Substitutions in a minibinder against a SWIM-type domain

The surface this binder covers is a largely helical patch on a SWIM-type domain-containing protein from Desulfobacterales. It presents tryptophan, valine, methionine and leucine side chains, bordered by acidic residues and by a neighboring loop and strand. The binder is a helical miniprotein of 94 residues.

Target sequence, possibly one domain of a larger protein: MTLSDNPFKELTWVDLMLWTNKRTVAAGKTFFQTKKVRQLAMTRTGGILAWVDAEEPFATRVEYNEGDLIAECTCQPLGNACIHAIAVIIEYIAHLKKQLDVPVAPPNDERFYLL

Starting binder: SLRAVYRRERRKMAKKFKALFGDKPDKYKDFVFKAIEVVNGFFSEVDELVDSLEKAGLDNEESAKLLEKYIKSVTEELLKKLAKEFKELIRKNQ

Predicted complex (target, then binder):
């Protein structure tokens, strides 16, 4: 899959704000800017996975299925997504723009068990 | 389910919104942000409605069809109003 075919690359601020809200997007951007996202990886289904360092490390997974962003996080968000999911998306987009490799998480990655 | 209808219709509205407003110049960003808040405000109200219907045991096919029709009607009218307001904003800035 080329970078032009990556569905996460096409996400804009409008998409993220409509998916969540302005406050959540702003908070997620702050987590990205303060380097809270660690061990970014891809899932085998084309999603992304990371640790996000907040009051504790949260395991966060985001999938892009059938035009929907679907987020899971050990913070157990009540809405569509949490600030951690936004931060992970922004981190991944930043990796794509810098042409940095993102490794595929092995099937036994502990974050899969936590989610 | 009611949640499936909610997610699907919200996605459709987001796509239509992006088609209308997703690439506008930064000088219109305040309008676009306010328009996003209006859209999100509506879906926040629908989210509460879905919660209430689920708690009342009304997550059934009839309720889902009515919810879909309601959301489609409101979002279509909302997009028309937002587009009209945007055209007026452009006219005033010409």
């Amino acid at each position: 899959m080329t970078l032009s075919d990556n569905p996460f690359k096409e996400l804009t601020w409008v998409d993220l704000m409509l998916w969540t809200n302005k406050r959540t997007v702003a908070a997620g951007k702050t987590f990205f800017q303060t380097k809270k996202v660690r061990q970014l990886a891809m899932t085998r289904t084309g999603g992304i996975l990371a640790w996000v360092d907040a009051e504790e490390p949260f395991a966060t997974r985001v999938e892009y299925n059938e035009g929907d962003l679907i987020a899971e996080c050990t913070c157990q968000p009540l809405g569509n997504a949490c600030i951690h999911a936004i931060a992970v998306i922004i981190e991944y987009i930043a990796h794509l723009k810098k042409q940095l490799d993102v490794p595929v998480a092995p099937p036994n990655d502990e974050r899969f068990y936590l989610l | 389910s009611l949640r499936a209808v909610y997610r699907r219709e919200r996605r459709k509205m987001a796509k239509k919104f992006k088609a209308l407003f997703g690439d506008k110049p930064d000088k219109y960003k305040d309008f676009v942000f306010k328009a996003i808040e209006v859209v999100n405000g509506f879906f926040s109200e629908v989210d509460e409605l879905v919660d209430s219907l689920e708690k009342a045991g009304l997550d059934n096919e009839e309720s889902a069809k009515l919810l879909e029709k309601y959301i489609k009607s409101v979002t279509e009218e909302l997009l028309k109003k937002l587009a009209k307001e945007f055209k007026e904003l452009i006219r005033k800035n010409q």

All structures and changes in binding described here are computed, with nothing measured at the bench.

At the start, binder residues Ala14 and Phe17 on helix 1 and Phe33, Ile36 and Val39 on helix 2 together cover target Val14, Met17 and Leu18. Binder Arg11 and Lys18 form salt bridges with target Asp68 and Asp15, respectively, while binder Arg10, Lys18 and Asn40 hydrogen-bond to the target's backbone. Each variant is made from the best design so far, called the reference, and compared with it.

1. The short version for p.Phe17Tyr with p.Ile36Lys: likely much worse binding. In the reference, both binder residues lie against target Val14 and Leu18, and Ile36 also reaches target Met17. The variant has no reliable placement on the target. Burying a hydroxyl and a charge among nonpolar side chains is probably costly, though the two effects cannot be separated. The starting design remains the reference.

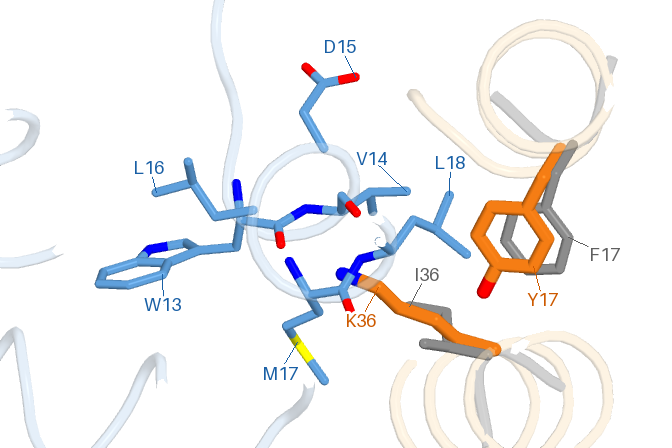
Substitutions p.Phe17Tyr and p.Ile36Lys are laid onto the reference pose near target Val14, Met17 and Leu18, with old side chains gray, new ones orange and target residues blue. Each close-up shows one of several predicted models, with close polar atoms joined by dashes; the description keeps to bonds found in a majority of the models.

2. Carrying p.Val32His, the binder is predicted to attach less firmly. The valine, on helix 2, only grazes target Val14, and the histidine finds no lasting partner. Elsewhere, binder Lys18, Asp23 and Asn40 gain contacts with target Val14, Thr12 and Leu18, respectively, but Lys18 loses its hydrogen bond to the backbone of target Glu10. The larger, more polar ring may shift how the binder sits, and it is not kept.

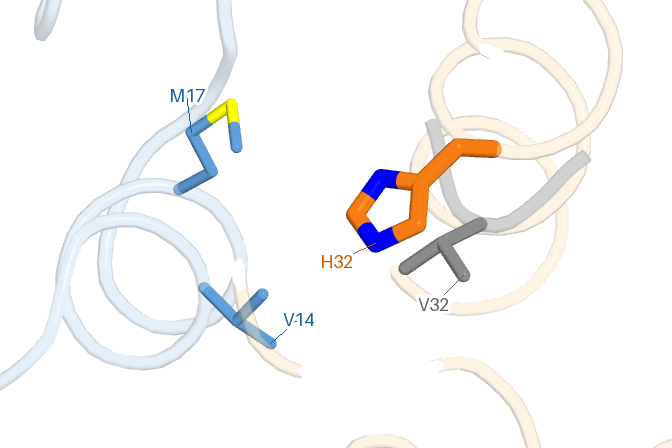
Substitution p.Val32His is shown with target Val14 and Met17.

3. With p.Arg10Leu and p.Ala14Glu installed, the design is expected to be a far inferior binder. These helix 1 positions both meet target Leu18, the arginine bonding to its backbone and the alanine resting against it. No dependable complex emerges for the variant, which is dropped. Leucine's side chain cannot donate that hydrogen bond, and glutamate brings a charge to a nonpolar spot, so either could be responsible.

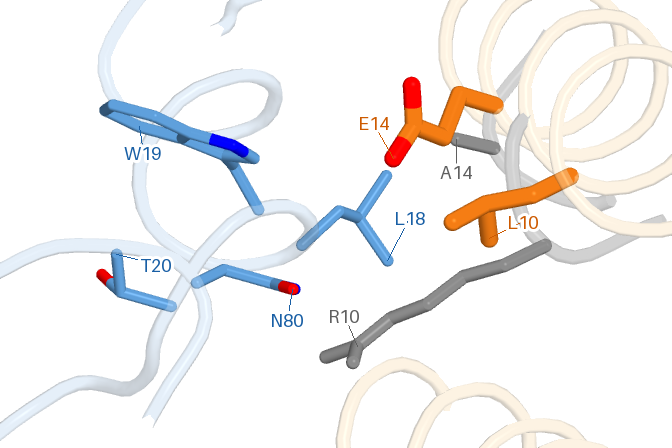
Substitutions p.Arg10Leu and p.Ala14Glu appear with target Leu18, Trp19, Thr20 and Asn80.

4. For binding this target, p.Arg11Tyr with p.Phe17His is computed to be strongly unfavorable. On helix 1, tyrosine removes the charge that pairs with target Asp68, while histidine offers a smaller, more polar ring where phenylalanine covers target Val14 and Leu18. The variant's position on the target becomes uncertain, plausibly through either loss or both. The reference stands.

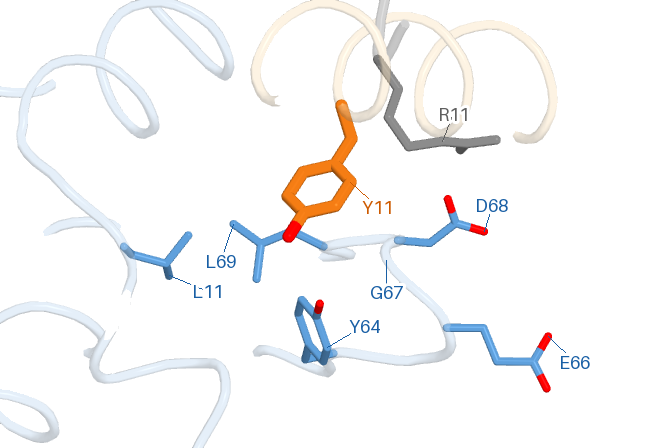
Substitution p.Arg11Tyr is shown near target Glu66, Gly67 and Asp68.

5. In short, p.Leu82Phe means worse predicted binding. This position is on binder helix 3, and neither leucine nor phenylalanine keeps any contact with the target. The contacts do not explain the decline, and the variant is set aside.

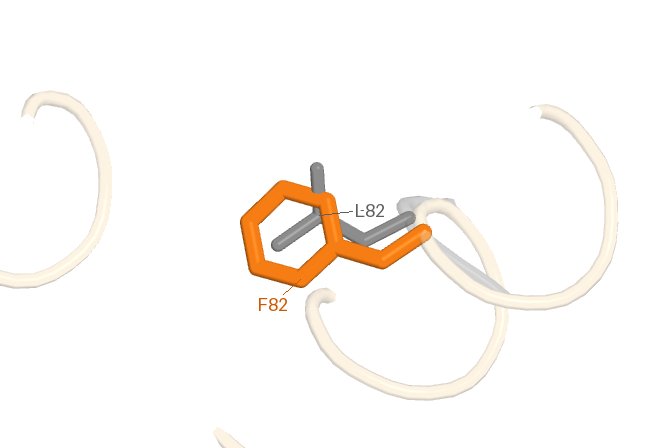
Substitution p.Leu82Phe has no target residue near enough to be drawn.

6. Carrying p.Phe33Leu, the binder is expected to hold the target more firmly. Phenylalanine at this helix 2 position lies against target Met17, whereas leucine meets both Met17 and target Trp13. A branched aliphatic side chain may fit between the two more easily than a flat ring. This variant becomes the reference.

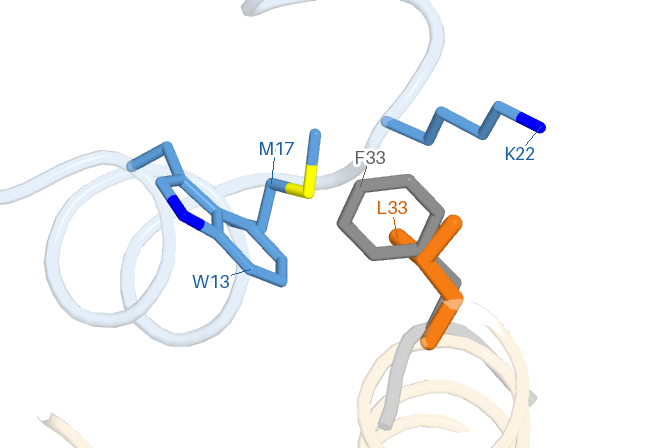
Substitution p.Phe33Leu appears with target Trp13, Met17 and Lys22.

7. With p.Ala14Phe and p.Leu82Phe installed, the design is predicted to be a superior binder. Binder position 14 still meets target Leu18, now with a larger nonpolar side chain, and position 82 stays out of contact. Binder Arg11 gains contact with target Gly67, Pro25 with target Val14, and Asp26 hydrogen-bonds to target Trp13, which binder Ile36 no longer touches. Since p.Leu82Phe alone fares worse in variant 5, Phe14 is the likelier contributor, although it is not tested alone. Both substitutions are carried forward.

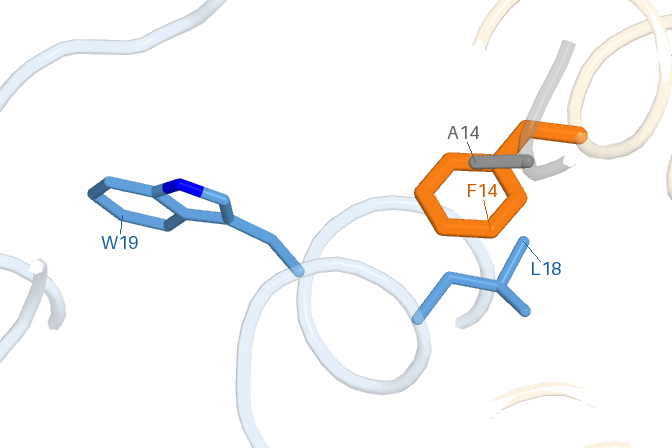
Substitution p.Ala14Phe is shown with target Leu18 and Trp19.

8. The pair p.Pro25Glu and p.Gln94Arg has essentially no predicted effect on binding. In the loop before binder helix 2, glutamate preserves proline's contact with target Val14 and adds a hydrogen bond to target Thr12. Position 94, at the binder's end, has no lasting target contact in either form. The new bond may merely replace one to water. Neither substitution is kept.

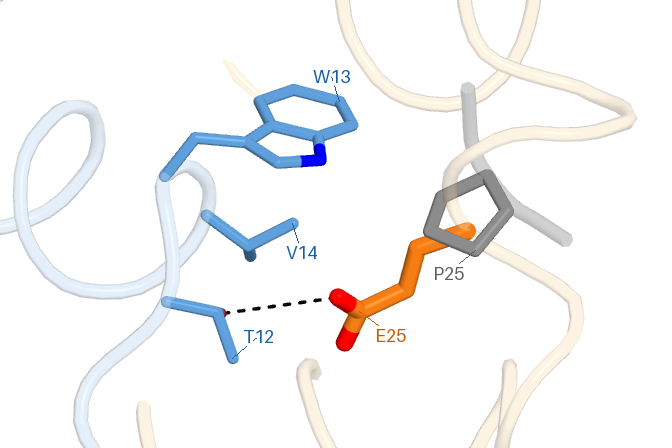
Substitution p.Pro25Glu appears with target Thr12, Trp13 and Val14.

9. The short version for p.Pro25Ala with p.Lys29Glu: better predicted binding. The loop proline rests on target Val14, whereas alanine only brushes that residue and target Trp13. On helix 2, glutamate lies against Trp13 just as lysine does. These contacts offer no clear reason for the gain, though a more flexible loop or altered charge on the helix could contribute. The pair enters the reference.

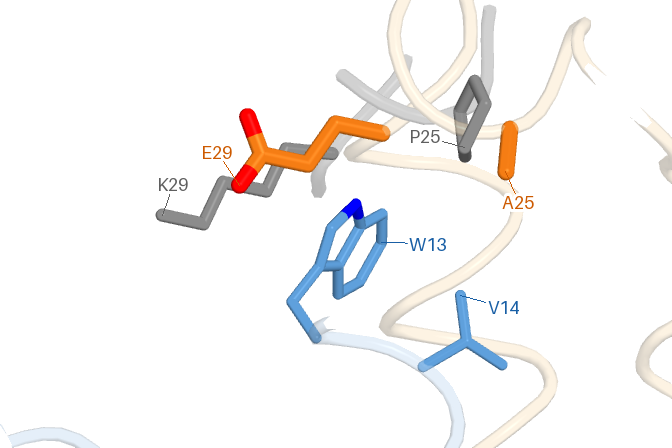
Substitutions p.Pro25Ala and p.Lys29Glu are shown with target Trp13 and Val14.

10. Carrying p.Arg10Glu and p.Glu29Asp, the binder is predicted to attach far less firmly. In this reference, binder Arg10 only skims target Asn80, and binder Glu29 leans on target Trp13. The variant cannot be placed with confidence and is discarded. Reversing a positive charge near an acidic surface may cause repulsion, and the shorter aspartate may reach the tryptophan poorly.

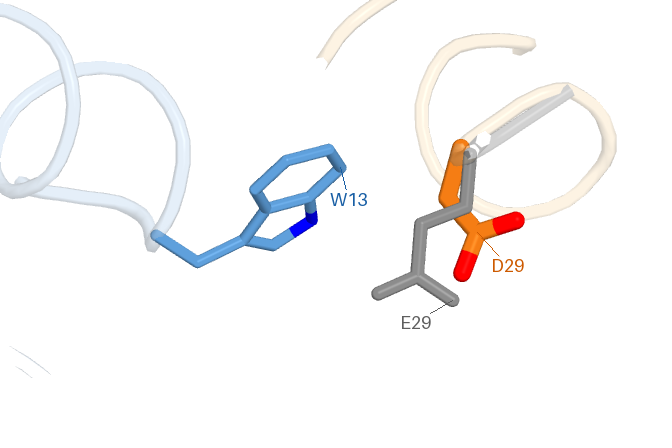
Substitution p.Glu29Asp is laid onto the reference pose beside target Trp13.

11. With p.Ala25Leu and p.Leu33Ala in place, the modelled binder is far inferior. The new loop leucine makes fuller contact with target Val14, but alanine on helix 2 gives up target Trp13 and scarcely reaches target Met17. The lost packing at binder position 33 seems the likelier cause, although the pair does not isolate it. The reference is unchanged.

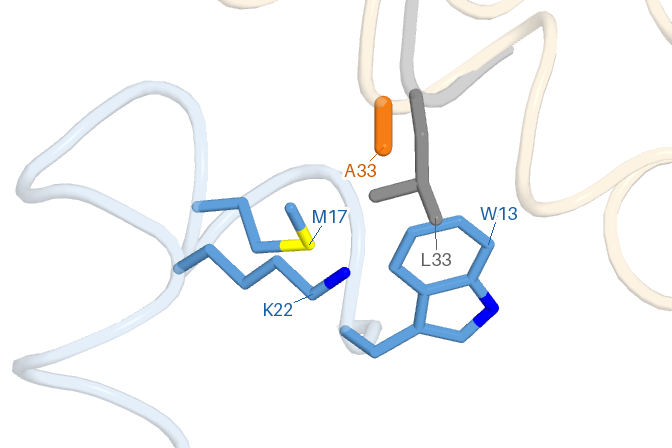
Substitution p.Leu33Ala appears with target Trp13, Met17 and Lys22.

12. Against this target, p.Arg7Lys with p.Lys18His is predicted to be highly unfavorable. On binder helix 1, Arg7 hardly contacts target Asp68, whereas Lys18 pairs with target Asp15, touches target Thr12 and bonds to the backbone of target Glu10. The variant has no convincing bound arrangement and is dropped. Histidine, shorter and mostly neutral, probably cannot do lysine's work, though the change at position 7 may also matter.

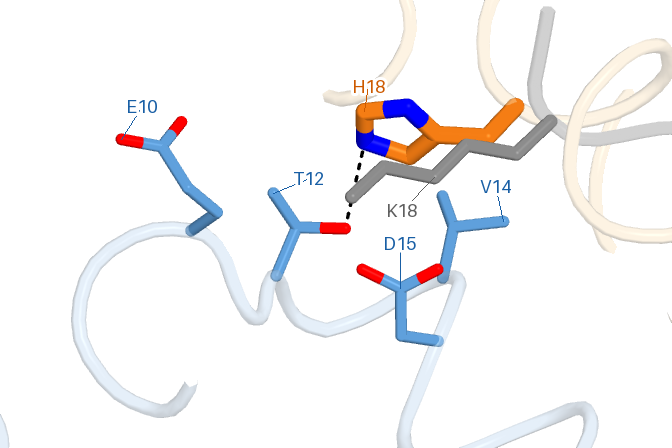
Substitution p.Lys18His is shown with target Glu10, Thr12, Val14 and Asp15.

13. In brief, p.Phe14Val with p.Lys18Gln gives much worse expected binding. Valine offers target Leu18 less surface than phenylalanine and is less suited to a helix. Glutamine can donate hydrogen bonds but cannot replace the salt bridge to target Asp15. Either might explain why no trustworthy pose appears, and neither is retained.

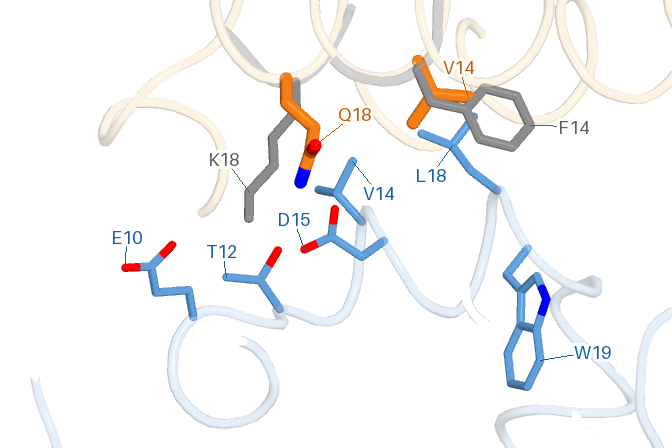
Substitutions p.Phe14Val and p.Lys18Gln are laid onto the reference pose near target Glu10, Asp15, Leu18 and Trp19.

14. Carrying p.Phe14Ile and p.Asn40Thr, the binder is computed to attach much less firmly. Both positions still touch target Leu18, but threonine on helix 2 loses asparagine's hydrogen bonds to the backbone of target Met17 and Thr20. Binder Arg10 regains its bond to the backbone of target Leu18, while binder Lys18 leaves target Thr12. Threonine's shorter reach is a plausible cause, as is placing two beta-branched residues in helices. The reference stays.

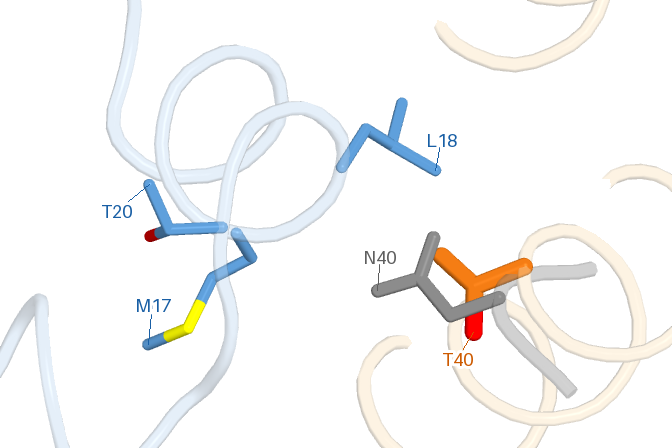
Substitution p.Asn40Thr appears with target Met17, Leu18 and Thr20.

15. With p.Arg10His and p.Lys18Leu installed, the prediction is a greatly inferior binder. Helix 1 loses the arginine near target Asn80 and the lysine that engages target Asp15 and Glu10. The variant finds no well-defined seat on the target and is not kept. As in variants 12 and 13, the result fits a need for positive charge at binder position 18, without isolating it.

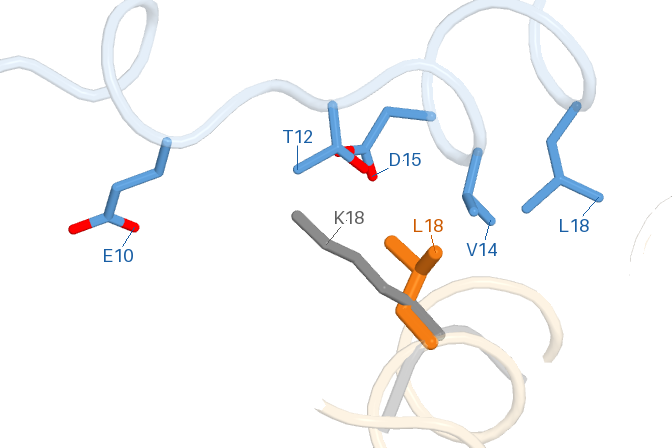
Substitution p.Lys18Leu is laid onto the reference pose near target Glu10, Thr12 and Asp15.

16. For the modelled interaction, p.Phe17Leu with p.Val32Leu is strongly unfavorable. In the reference, binder Phe17 covers target Val14 and Leu18, and binder Val32 now rests on target Trp13. Both replacements are nonpolar, yet the complex can no longer be modelled reliably, suggesting that shape matters at one or both sites. Neither is adopted.

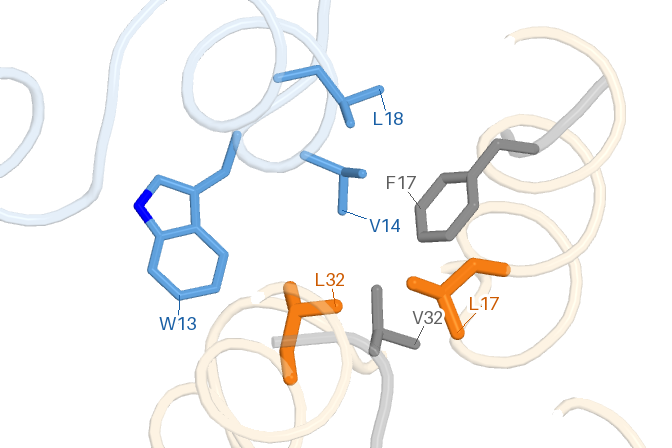
Substitutions p.Phe17Leu and p.Val32Leu are shown with target Trp13, Val14 and Leu18.

17. The short version for p.Arg10Thr: much worse predicted binding. This single substitution leaves the binder without a credible pose, which arginine's faint contact with target Asn80 does not explain. Its positive charge, or its ability to reach the target backbone as in the starting design, may be what counts. That reading also fits the paired variants with leucine, glutamate or histidine here. Arginine stays.

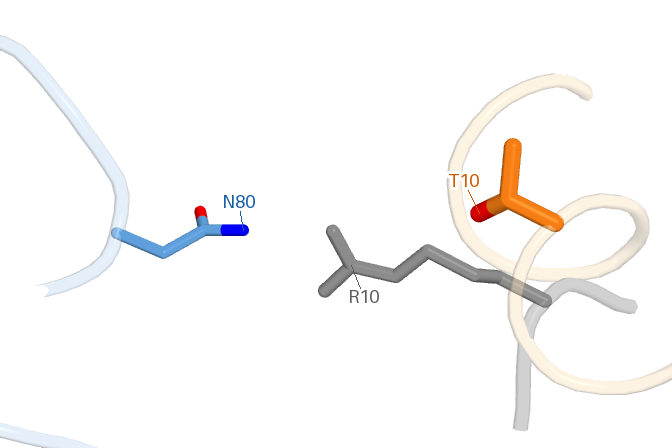
Substitution p.Arg10Thr appears with target Asn80.

18. Carrying p.Phe14Met and p.Leu33Ile, the binder is predicted to attach more firmly. Methionine keeps the contact with target Leu18 and extends to target Trp19, while isoleucine keeps target Trp13 but gives up target Met17. Binder Arg10 gains hydrogen bonds to the backbone of target Leu18 and Trp19. Flexible methionine may make room for that arginine, but the credit belongs to the pair, and both are kept.

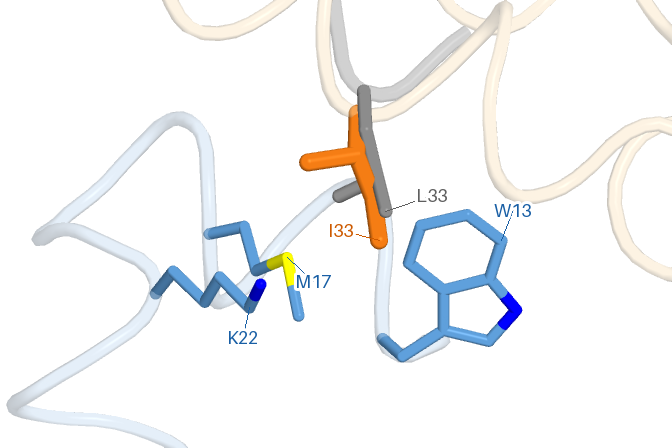
Substitution p.Leu33Ile is shown with target Trp13, Met17 and Lys22.

Variant 18 is the best design overall, with a confidently modelled interface and far better predicted binding than the start. Relative to the starting binder, it carries p.Ala14Met, p.Pro25Ala, p.Lys29Glu, p.Phe33Ile and p.Leu82Phe.

Final binder: SLRAVYRRERRKMMKKFKALFGDKADKYEDFVIKAIEVVNGFFSEVDELVDSLEKAGLDNEESAKLLEKYIKSVTEELLKKFAKEFKELIRKNQ

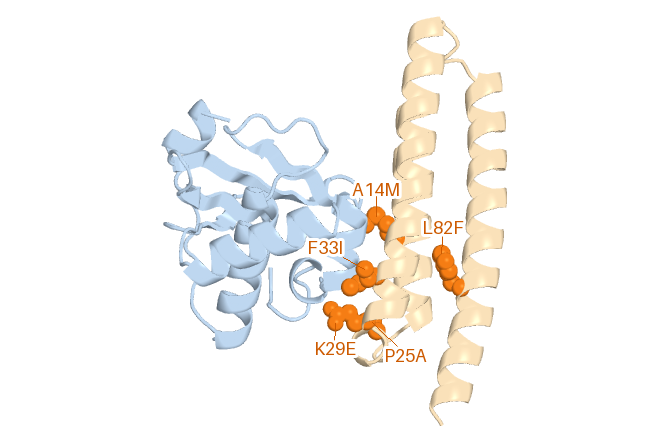
The final complex shows the target in pale blue and the binder in pale orange, with side chains that differ from the start as orange spheres.

The predictions favor a closely fitted nonpolar center. Binder Met14, Phe17, Ile36 and Val39 together cover target Val14, Met17, Leu18 and Trp19, with methionine or phenylalanine at position 14 appearing in the improved designs. Target Trp13 is met by binder Glu29, Val32 and a medium-sized aliphatic residue at position 33, plus a hydrogen bond from binder Asp26.

Around that center, they favor long, positively charged binder side chains: Arg10 for the backbone of target Leu18 and Trp19, Arg11 for target Asp68 and the Glu66 backbone, and Lys18 for target Asp15 and the Glu10 backbone. The amide of binder Asn40 serves the backbone of target Met17 and Thr20. Of these four, only Arg10 is tested alone.

Although much of the evidence comes from paired substitutions, the predictions argue against removing those positive charges, shortening binder position 40, putting charged or more polar groups at positions 14, 17, 32 or 36, using beta-branched residues at 14, or shrinking 33 to alanine.